# Fitting a nanobody to a charged beta sheet

How does a binder grip a surface that mixes charges, exposed backbone and greasy side chains? This site on a DUF177 domain-containing protein from Helicobacter presents all three, with strands rich in lysine and glutamate running beside a hydrophobic patch.

Target sequence: MKLEMRKIASNVPKKISLEYEGVSLEGEVVRLNGKIFRLNARIKGELMLVCSLSGKEFKRQIDEPLVLHVSDGVWDMQSQSLGFDNLDVIESFNGFIDLSEILRSEVESIKLDYHYTD

Starting nanobody: EVQLLESGGGEVQPGGSLRLSCAASGFTFSGALMSWYRQAPGKQREWVSTIGIFGITLYAESVKGRFTISRDNAKNTLYLQMSSLRAEDTAVYYCAAARPFFGVLDLENEDDYDYWGQGTLVTVKP

Backbone model:
Amino acid sequence: MKLEMRKIASNVPKKISLEYEGVSLEGEVVRLNGKIFRLNARIKGELMLVCSLSGKEFKRQIDEPLVLHVSDGVWDMQSQSLGFDNLDVIESFNGFIDLSEILRSEVESIKLDYHYTD
Amino acid sequence: EVQLLESGGGEVQPGGSLRLSCAASGFTFSGALMSWYRQAPGKQREWVSTIGIFGITLYAESVKGRFTISRDNAKNTLYLQMSSLRAEDTAVYYCAAARPFFGVLDLENEDDYDYWGQGTLVTVKP
């Protein structure tokens, strides 16, 4: 299920929950201005990972904040200043925020990192 | 048969506290996302708080810092600890459950919840 950007009002956070491969993403999406949205969430659960030394599968508890931004169309830092930080911004060109893809991508990124059971 | 049975409602003075309970049966409680909703007289039912299957908690801005949601999976019971109660908290409070499903839950959409209790009345008197 994708969130429709035009239905997310300024200062009215959209509260969401979803799950992928034993990990939940729960939190809120808020419109910051006419173009930029913030996902402020937590990911929690248990992943099956592979030890980088032994190659053995093992389970790891995941409990991490996830804060990122989505742009309605092209992200232009000069026209969309939200502070002094350089933000990691996902560009969307179809008017939707694809939370399922965000969670899937985050989980796959965790799996591709190095992990050790010891 | 699925049942959600709320209890703990009553009359309280402004600034007072109450603890609501929701006893669940007929489904796997530990695998369900649980929420509290409330409906004030003449108003639409509104989302109050959610606790996920892994314990992540979320709150409506109107109750954040005053209400605490918790769950006890061993007792199949959902709780809402309410403190610093105000007149605008007067409402019937409902327990709701959402089973795991494909897609994103909109926590503020009543249609995304599978099971509902009958409610317990909280009255904050002047």
């Amino acid at each position: 299920m994708k969130l429709e950007m035009r239905k997310i009002a300024s200062n009215v956070p959209k509260k969401i929950s979803l799950e992928y491969e034993g990990v939940s993403l729960e939190g809120e999406v808020v419109r910051l201005n006419g173009k930029i949205f913030r996902l402020n969430a937590r990911i929690k659960g248990e992943l099956m990972l592979v030890c980088s030394l032994s190659g053995k599968e093992f389970k790891r508890q995941i409990d991490e904040p996830l804060v990122l931004h989505v742009s309605d169309g092209v992200w232009d830092m000069q026209s969309q200043s939200l502070g002094f930080d350089n933000l990691d911004v996902i560009e969307s060109f179809n008017g939707f925020i694809d939370l399922s893809e965000i969670l899937r991508s985050e989980v796959e990124s965790i799996k591709l990192d190095y992990h050790y059971t010891d | 048969e699925v049942q959600l049975l709320e209890s703990g409602g009553g009359e309280v003075q402004p600034g007072g506290s109450l603890r609501l309970s929701c006893a669940a049966s007929g489904f796997t409680f530990s695998g369900a996302l649980m929420s509290w909703y409330r409906q004030a007289p003449g108003k639409q039912r509104e989302w109050v708080s959610t606790i996920g299957i892994f314990g992540i908690t979320l709150y409506a801005e109107s109750v954040k810092g005053r209400f605490t949601i918790s769950r006890d999976n061993a007792k199949n019971t959902l709780y809402l600890q309410m403190s610093s109660l105000r007149a605008e908290d007067t409402a019937v409070y409902y327990c709701a459950a959402a089973r795991p499903f494909f897609g994103v839950l909109d926590l503020e959409n009543e249609d995304d919840y599978d099971y509902w209790g009958q409610g317990t009345l909280v009255t904050v008197k002047p």

Every structure here, and every verdict on whether an edit strengthens, weakens or preserves binding, is computed rather than measured. Residues are numbered sequentially along each chain, not by an antibody scheme.

## 1. L33I

Problem: What happens when leucine in the binder's CDR1 loop becomes its isomer, isoleucine?

Solution: The mutant is predicted to bind more weakly. Leu33 only grazes target Ser17 and Glu26, and the mutant cannot be placed reliably, so the contacts leave this loss unexplained.

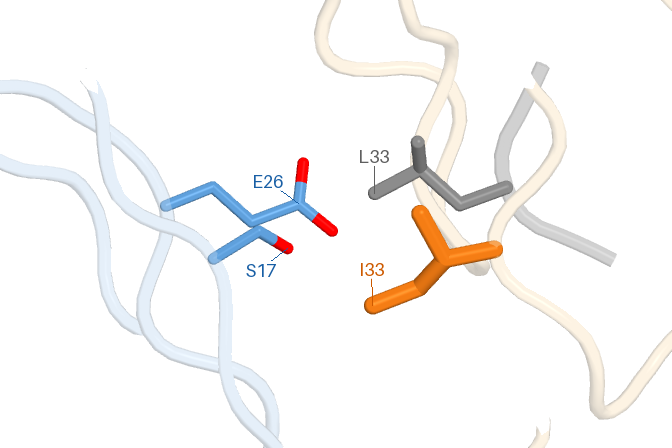
L33I beside Ser17 and Glu26, with the old side chain gray, the new one orange and target residues blue. Dashes in these pictures mark polar contacts in a single prediction; only those that persist from model to model count as bonds in the text.

## 2. G52N/V104W

Problem: How do asparagine in CDR2 and tryptophan in CDR3 fare together?

Solution: The modelled interaction gets weaker. Originally, Gly52 skims target Glu26, while Val104 rests on the target's hydrophobic patch of Met1, Ile16, Leu18 and Leu99. Both edits add bulk, but no dependable complex emerges, and neither can be blamed individually.

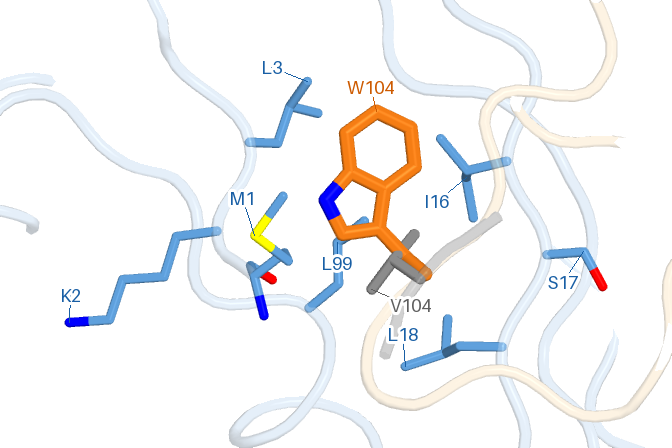
V104W with target residues including Met1, Ile16, Leu18 and Leu99.

## 3. D106K

Problem: What does reversing a charge in CDR3 do?

Solution: It gives a predicted loss. Asp106 forms a salt bridge with target Lys14. The mutant's placement is uncertain, but lysine would plausibly turn that attraction into repulsion.

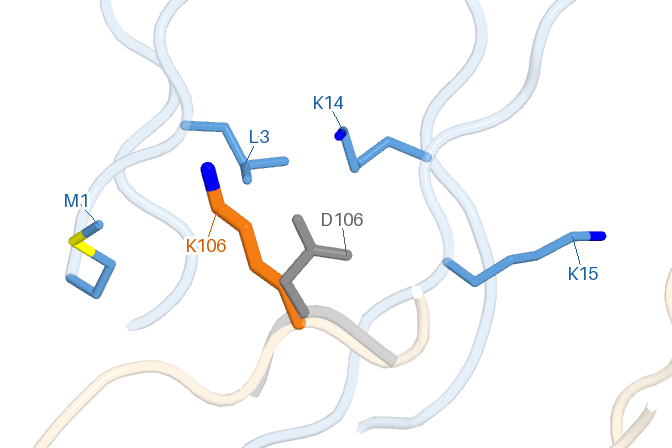
D106K overlaid on the earlier design's pose, near target Lys14 and Lys15.

## 4. L105I

Problem: Does swapping leucine for isoleucine matter in CDR3?

Solution: This mutant is predicted to bind more tightly and becomes the best design so far. Both residues make a backbone-to-backbone hydrogen bond with target Ser17, though leucine's packing against it is absent in this model. The contacts do not explain the gain; perhaps isoleucine's shape suits an extended backbone.

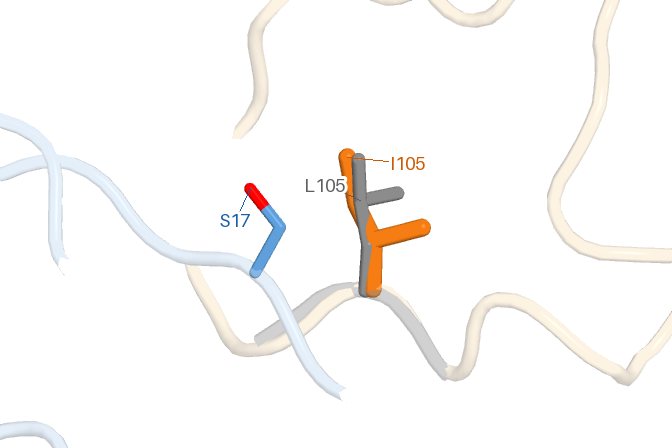
L105I beside target Ser17.

## 5. G52R

Problem: Can arginine replace glycine in CDR2?

Solution: The mutant is a far poorer predicted binder. Gly52 lies close to target Glu26, a potential partner for a positive charge, yet no convincing bound arrangement appears. There may simply be no room for a long side chain.

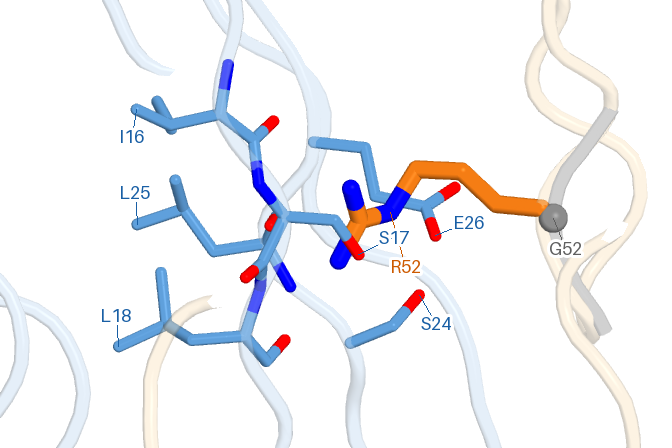
G52R overlaid on the earlier design's pose, near target Ser17, Ser24 and Glu26.

## 6. F101V/F102D

Problem: What follows when neighbouring CDR3 phenylalanines become valine and aspartate?

Solution: The modelled interaction gets stronger, and both edits are carried forward with L105I. Neither position holds a steady contact with the target before or after. An effect on the loop's shape is possible, but the contacts offer no explanation and the two edits cannot be separated.

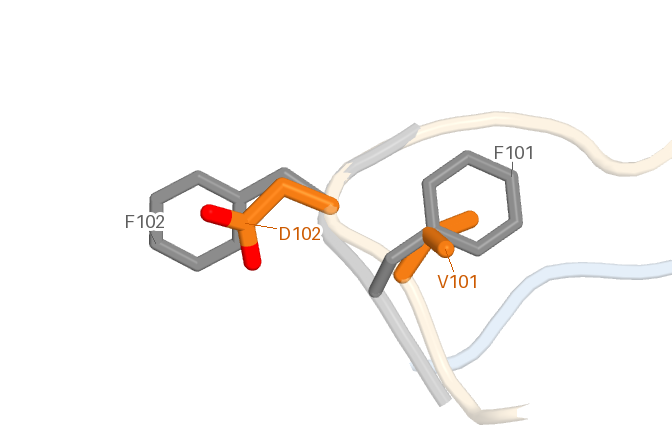
F101V/F102D, with no target residue close enough to draw.

## 7. G52K

Problem: How does lysine do at binder position 52?

Solution: It is predicted to be strongly deleterious. Glycine's light touch on target Glu26 gives way to a complex too uncertain to interpret. As with arginine, crowding probably outweighs any charge attraction.

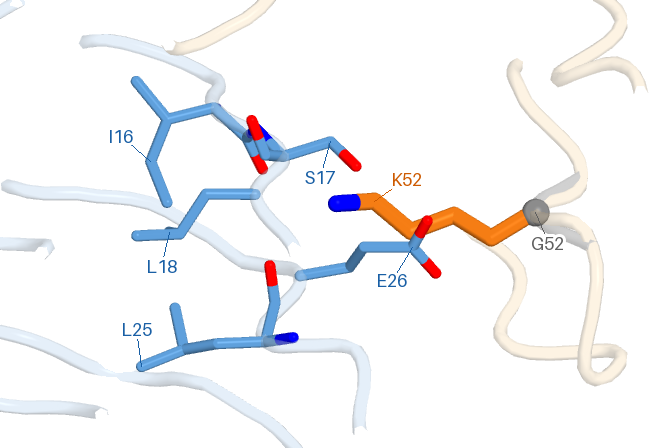
G52K overlaid on the earlier design's pose, near target Ser17, Leu25 and Glu26.

## 8. G103F/D106Q

Problem: What if CDR3 gains an aromatic ring and trades an acid for an amide?

Solution: The predicted loss is large. In the best design so far, Gly103 brushes target Met1, Ser17 and Leu18, and Asp106 pairs with target Lys14. Neutral glutamine cannot form that salt bridge, though this double mutant, which has no reliable placement, cannot by itself apportion the damage.

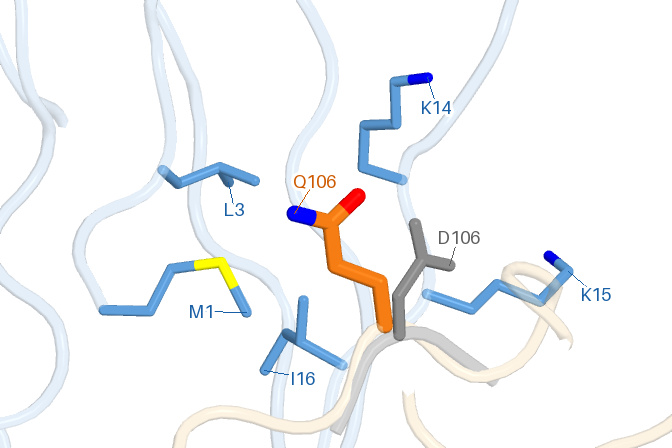
D106Q with target residues including Lys14, Lys15 and Ile16.

## 9. F54Y/E108W

Problem: What comes of adding a hydroxyl in CDR2 and a tryptophan in CDR3?

Solution: Binding is predicted to be much weaker. Phe54 lies against target Gly22, Ser24, Lys44 and Gly45, with a backbone hydrogen bond to Lys44, while Glu108 leans on target Lys15. Either edit could disturb these fits; the mutant's model is too uncertain to say which.

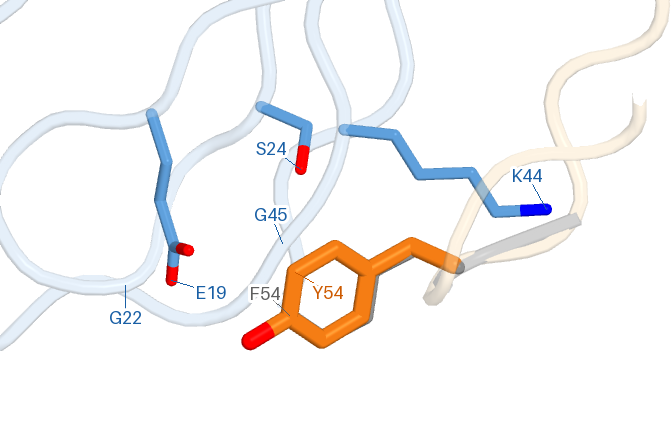
F54Y overlaid on the earlier design's pose, near target Gly22, Ser24, Lys44 and Gly45.

## 10. L107V

Problem: How does shortening a CDR3 leucine to valine play out?

Solution: The modelled interaction gets far weaker. Valine keeps the backbone hydrogen bond and packing with target Lys15 but no longer reaches Ile16. Binder Leu58 also loses its hold on target Glu26 and Gly27, suggesting that leucine's reach helps seat the wider interface.

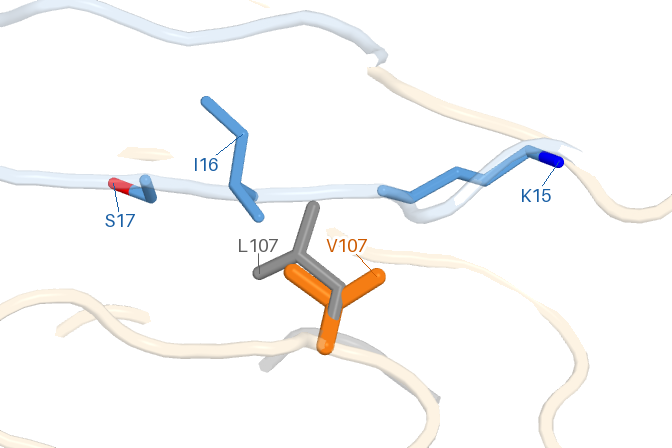
L107V beside target Lys15, Ile16 and Ser17.

## 11. E108Y

Problem: Can tyrosine stand in for glutamate in CDR3?

Solution: This edit brings a large predicted loss. Glu108 rests against target Lys15, whereas the mutant finds no trustworthy position. No salt bridge is modelled here, but an acid may still suit the lysine better than a bulky ring does, which also fits F54Y/E108W.

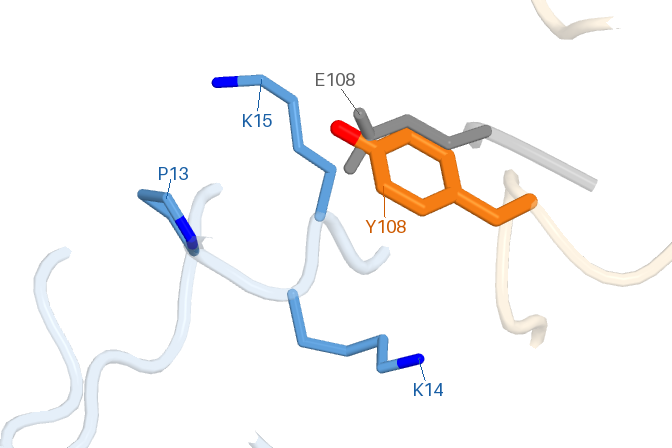
E108Y beside target Pro13, Lys14 and Lys15.

## 12. G103F

Problem: What does phenylalanine at binder position 103 do alone?

Solution: It makes a poorer predicted binder. Like glycine, it only grazes target Met1, Ser17 and Leu18. Binder Ile53 and Pro100 gain contacts with target Glu19 and Leu18 respectively, so the contacts do not explain the loss. G103F/D106Q fares worse still, implying a separate cost for removing Asp106.

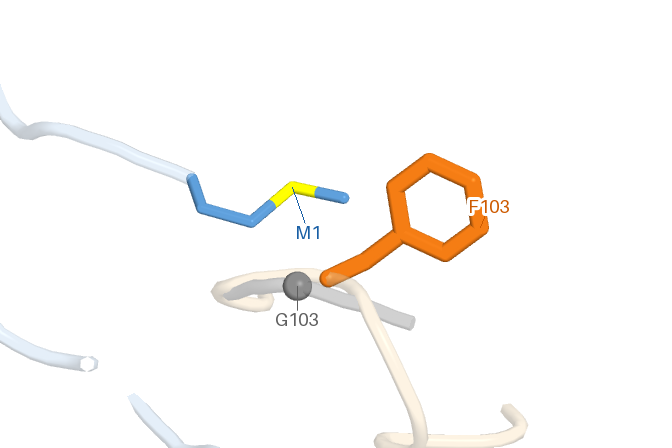
G103F beside target Met1.

## 13. I56Q/I105T

Problem: What happens when isoleucines in CDR2 and CDR3 turn polar?

Solution: The mutant is predicted to bind far more weakly. Ile56 lies across target Glu26, Arg42 and Lys44, probably using their hydrocarbon stems. Ile105, in the best design so far, both hydrogen-bonds to target Ser17 and nestles against it. Lost nonpolar packing is a plausible cause, but the mutant's placement is unresolved and neither edit is isolated.

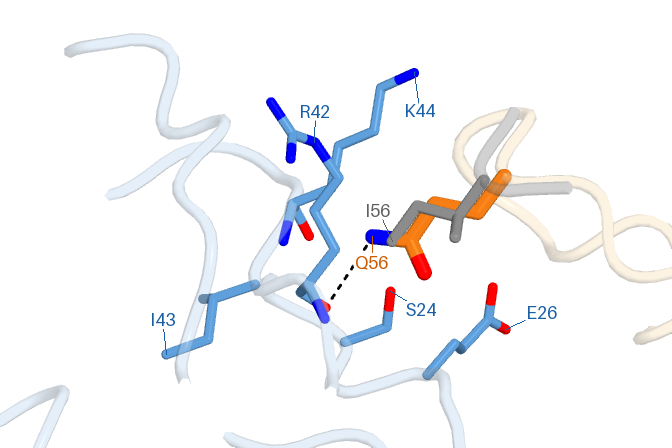
I56Q with target residues including Glu26, Arg42 and Lys44.

## 14. L33D/I105V

Problem: How does aspartate in CDR1 combine with valine in CDR3?

Solution: The pair is predicted to be deleterious. Asp33 gains a hydrogen bond to target Ser17 but brings its negative charge near Glu26, while Val105 keeps the backbone bond to Ser17 without the packing. Elsewhere, binder Ile53 and Pro100 gain contacts as Leu58 and Val104 lose some. Repulsion, reduced packing or both may be responsible.

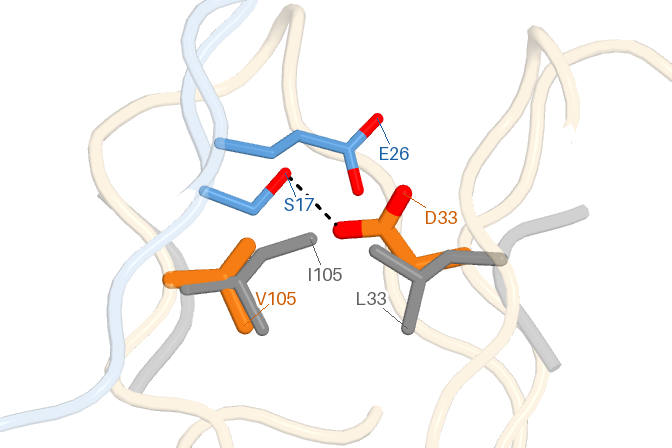
L33D/I105V beside target Ser17 and Glu26.

## 15. V104F

Problem: What does exchanging valine for phenylalanine at CDR3 position 104 do?

Solution: It yields a predicted gain, and the edit is kept. Phe104 retains valine's contacts with target Met1, Ile16, Leu18 and Leu99 and also reaches Leu3, apparently covering the hydrophobic patch more fully. The earlier tryptophan may have been too large, or undermined by the accompanying G52N.

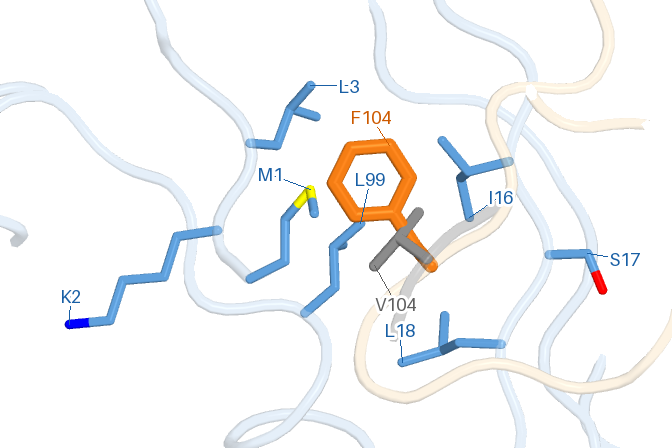
V104F with target residues including Met1, Leu3, Ile16, Leu18 and Leu99.

## 16. G103K

Problem: How does lysine fare in place of the CDR3 glycine?

Solution: The modelled interaction gets much weaker. Gly103 now skims target Met1, Leu18 and Ser100, and lysine makes similarly faint contact with Ser17, Leu18 and Glu19. Binder Glu108 gains a hydrogen bond to the backbone of target Lys15, but binder Glu61 and Asp102 approach the like-charged target Glu28 and Glu19. Since phenylalanine also loses here, the loop may need glycine's flexibility.

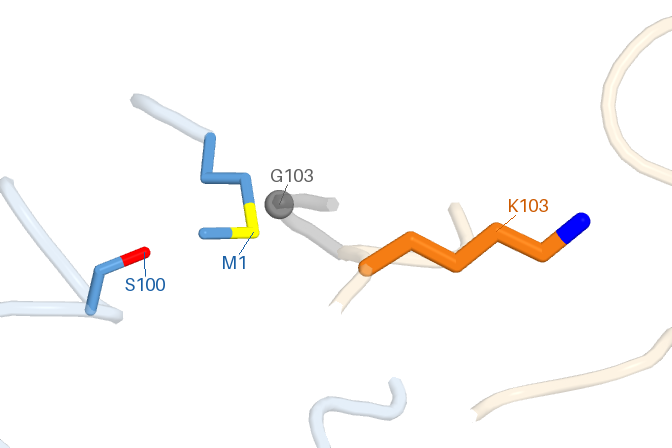
G103K beside target Met1 and Ser100.

## What this target wants

The best design overall carries F101V/F102D/V104F/L105I. It is a far better predicted binder than the start, with an interface modelled at moderate confidence.

Final sequence: EVQLLESGGGEVQPGGSLRLSCAASGFTFSGALMSWYRQAPGKQREWVSTIGIFGITLYAESVKGRFTISRDNAKNTLYLQMSSLRAEDTAVYYCAAARPVDGFIDLENEDDYDYWGQGTLVTVKP

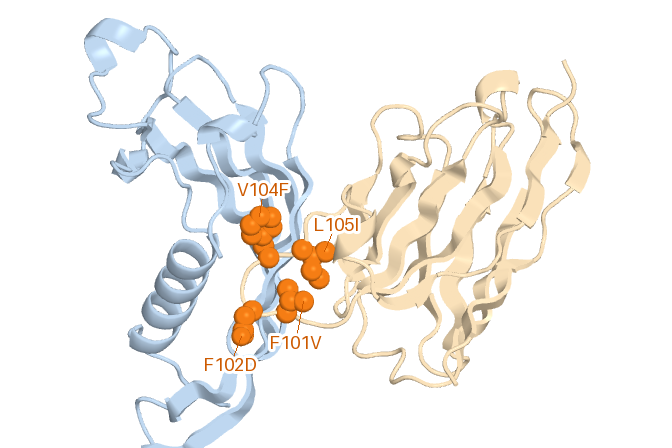
The final complex, with the target pale blue, the binder pale orange and side chains that differ from the start as orange spheres.

The predictions favor a CDR3 that pairs with the target's strand, using the backbones of binder residues 105 and 107 to meet Ser17 and Lys15. Isoleucine does best at 105, and leucine at 107 supplies the reach to target Ile16. Phenylalanine suits binder position 104, over the hydrophobic patch, while acids at 106 and 108 suit target Lys14 and Lys15.

In CDR2, the best model retains nonpolar Phe54, Ile56 and Leu58 across the neighbouring strands, and framework Trp47 rests on target Lys15, though none of these is tested alone. At binder positions 101 and 102, valine and aspartate together are preferred to phenylalanines.

The predictions argue against long or bulky replacements for binder Gly52 and Gly103, removing the negative charge at 106, shortening Leu107 and placing an aromatic ring at 108. Added bulk is favored where it extends an existing hydrophobic contact, as Phe104 does.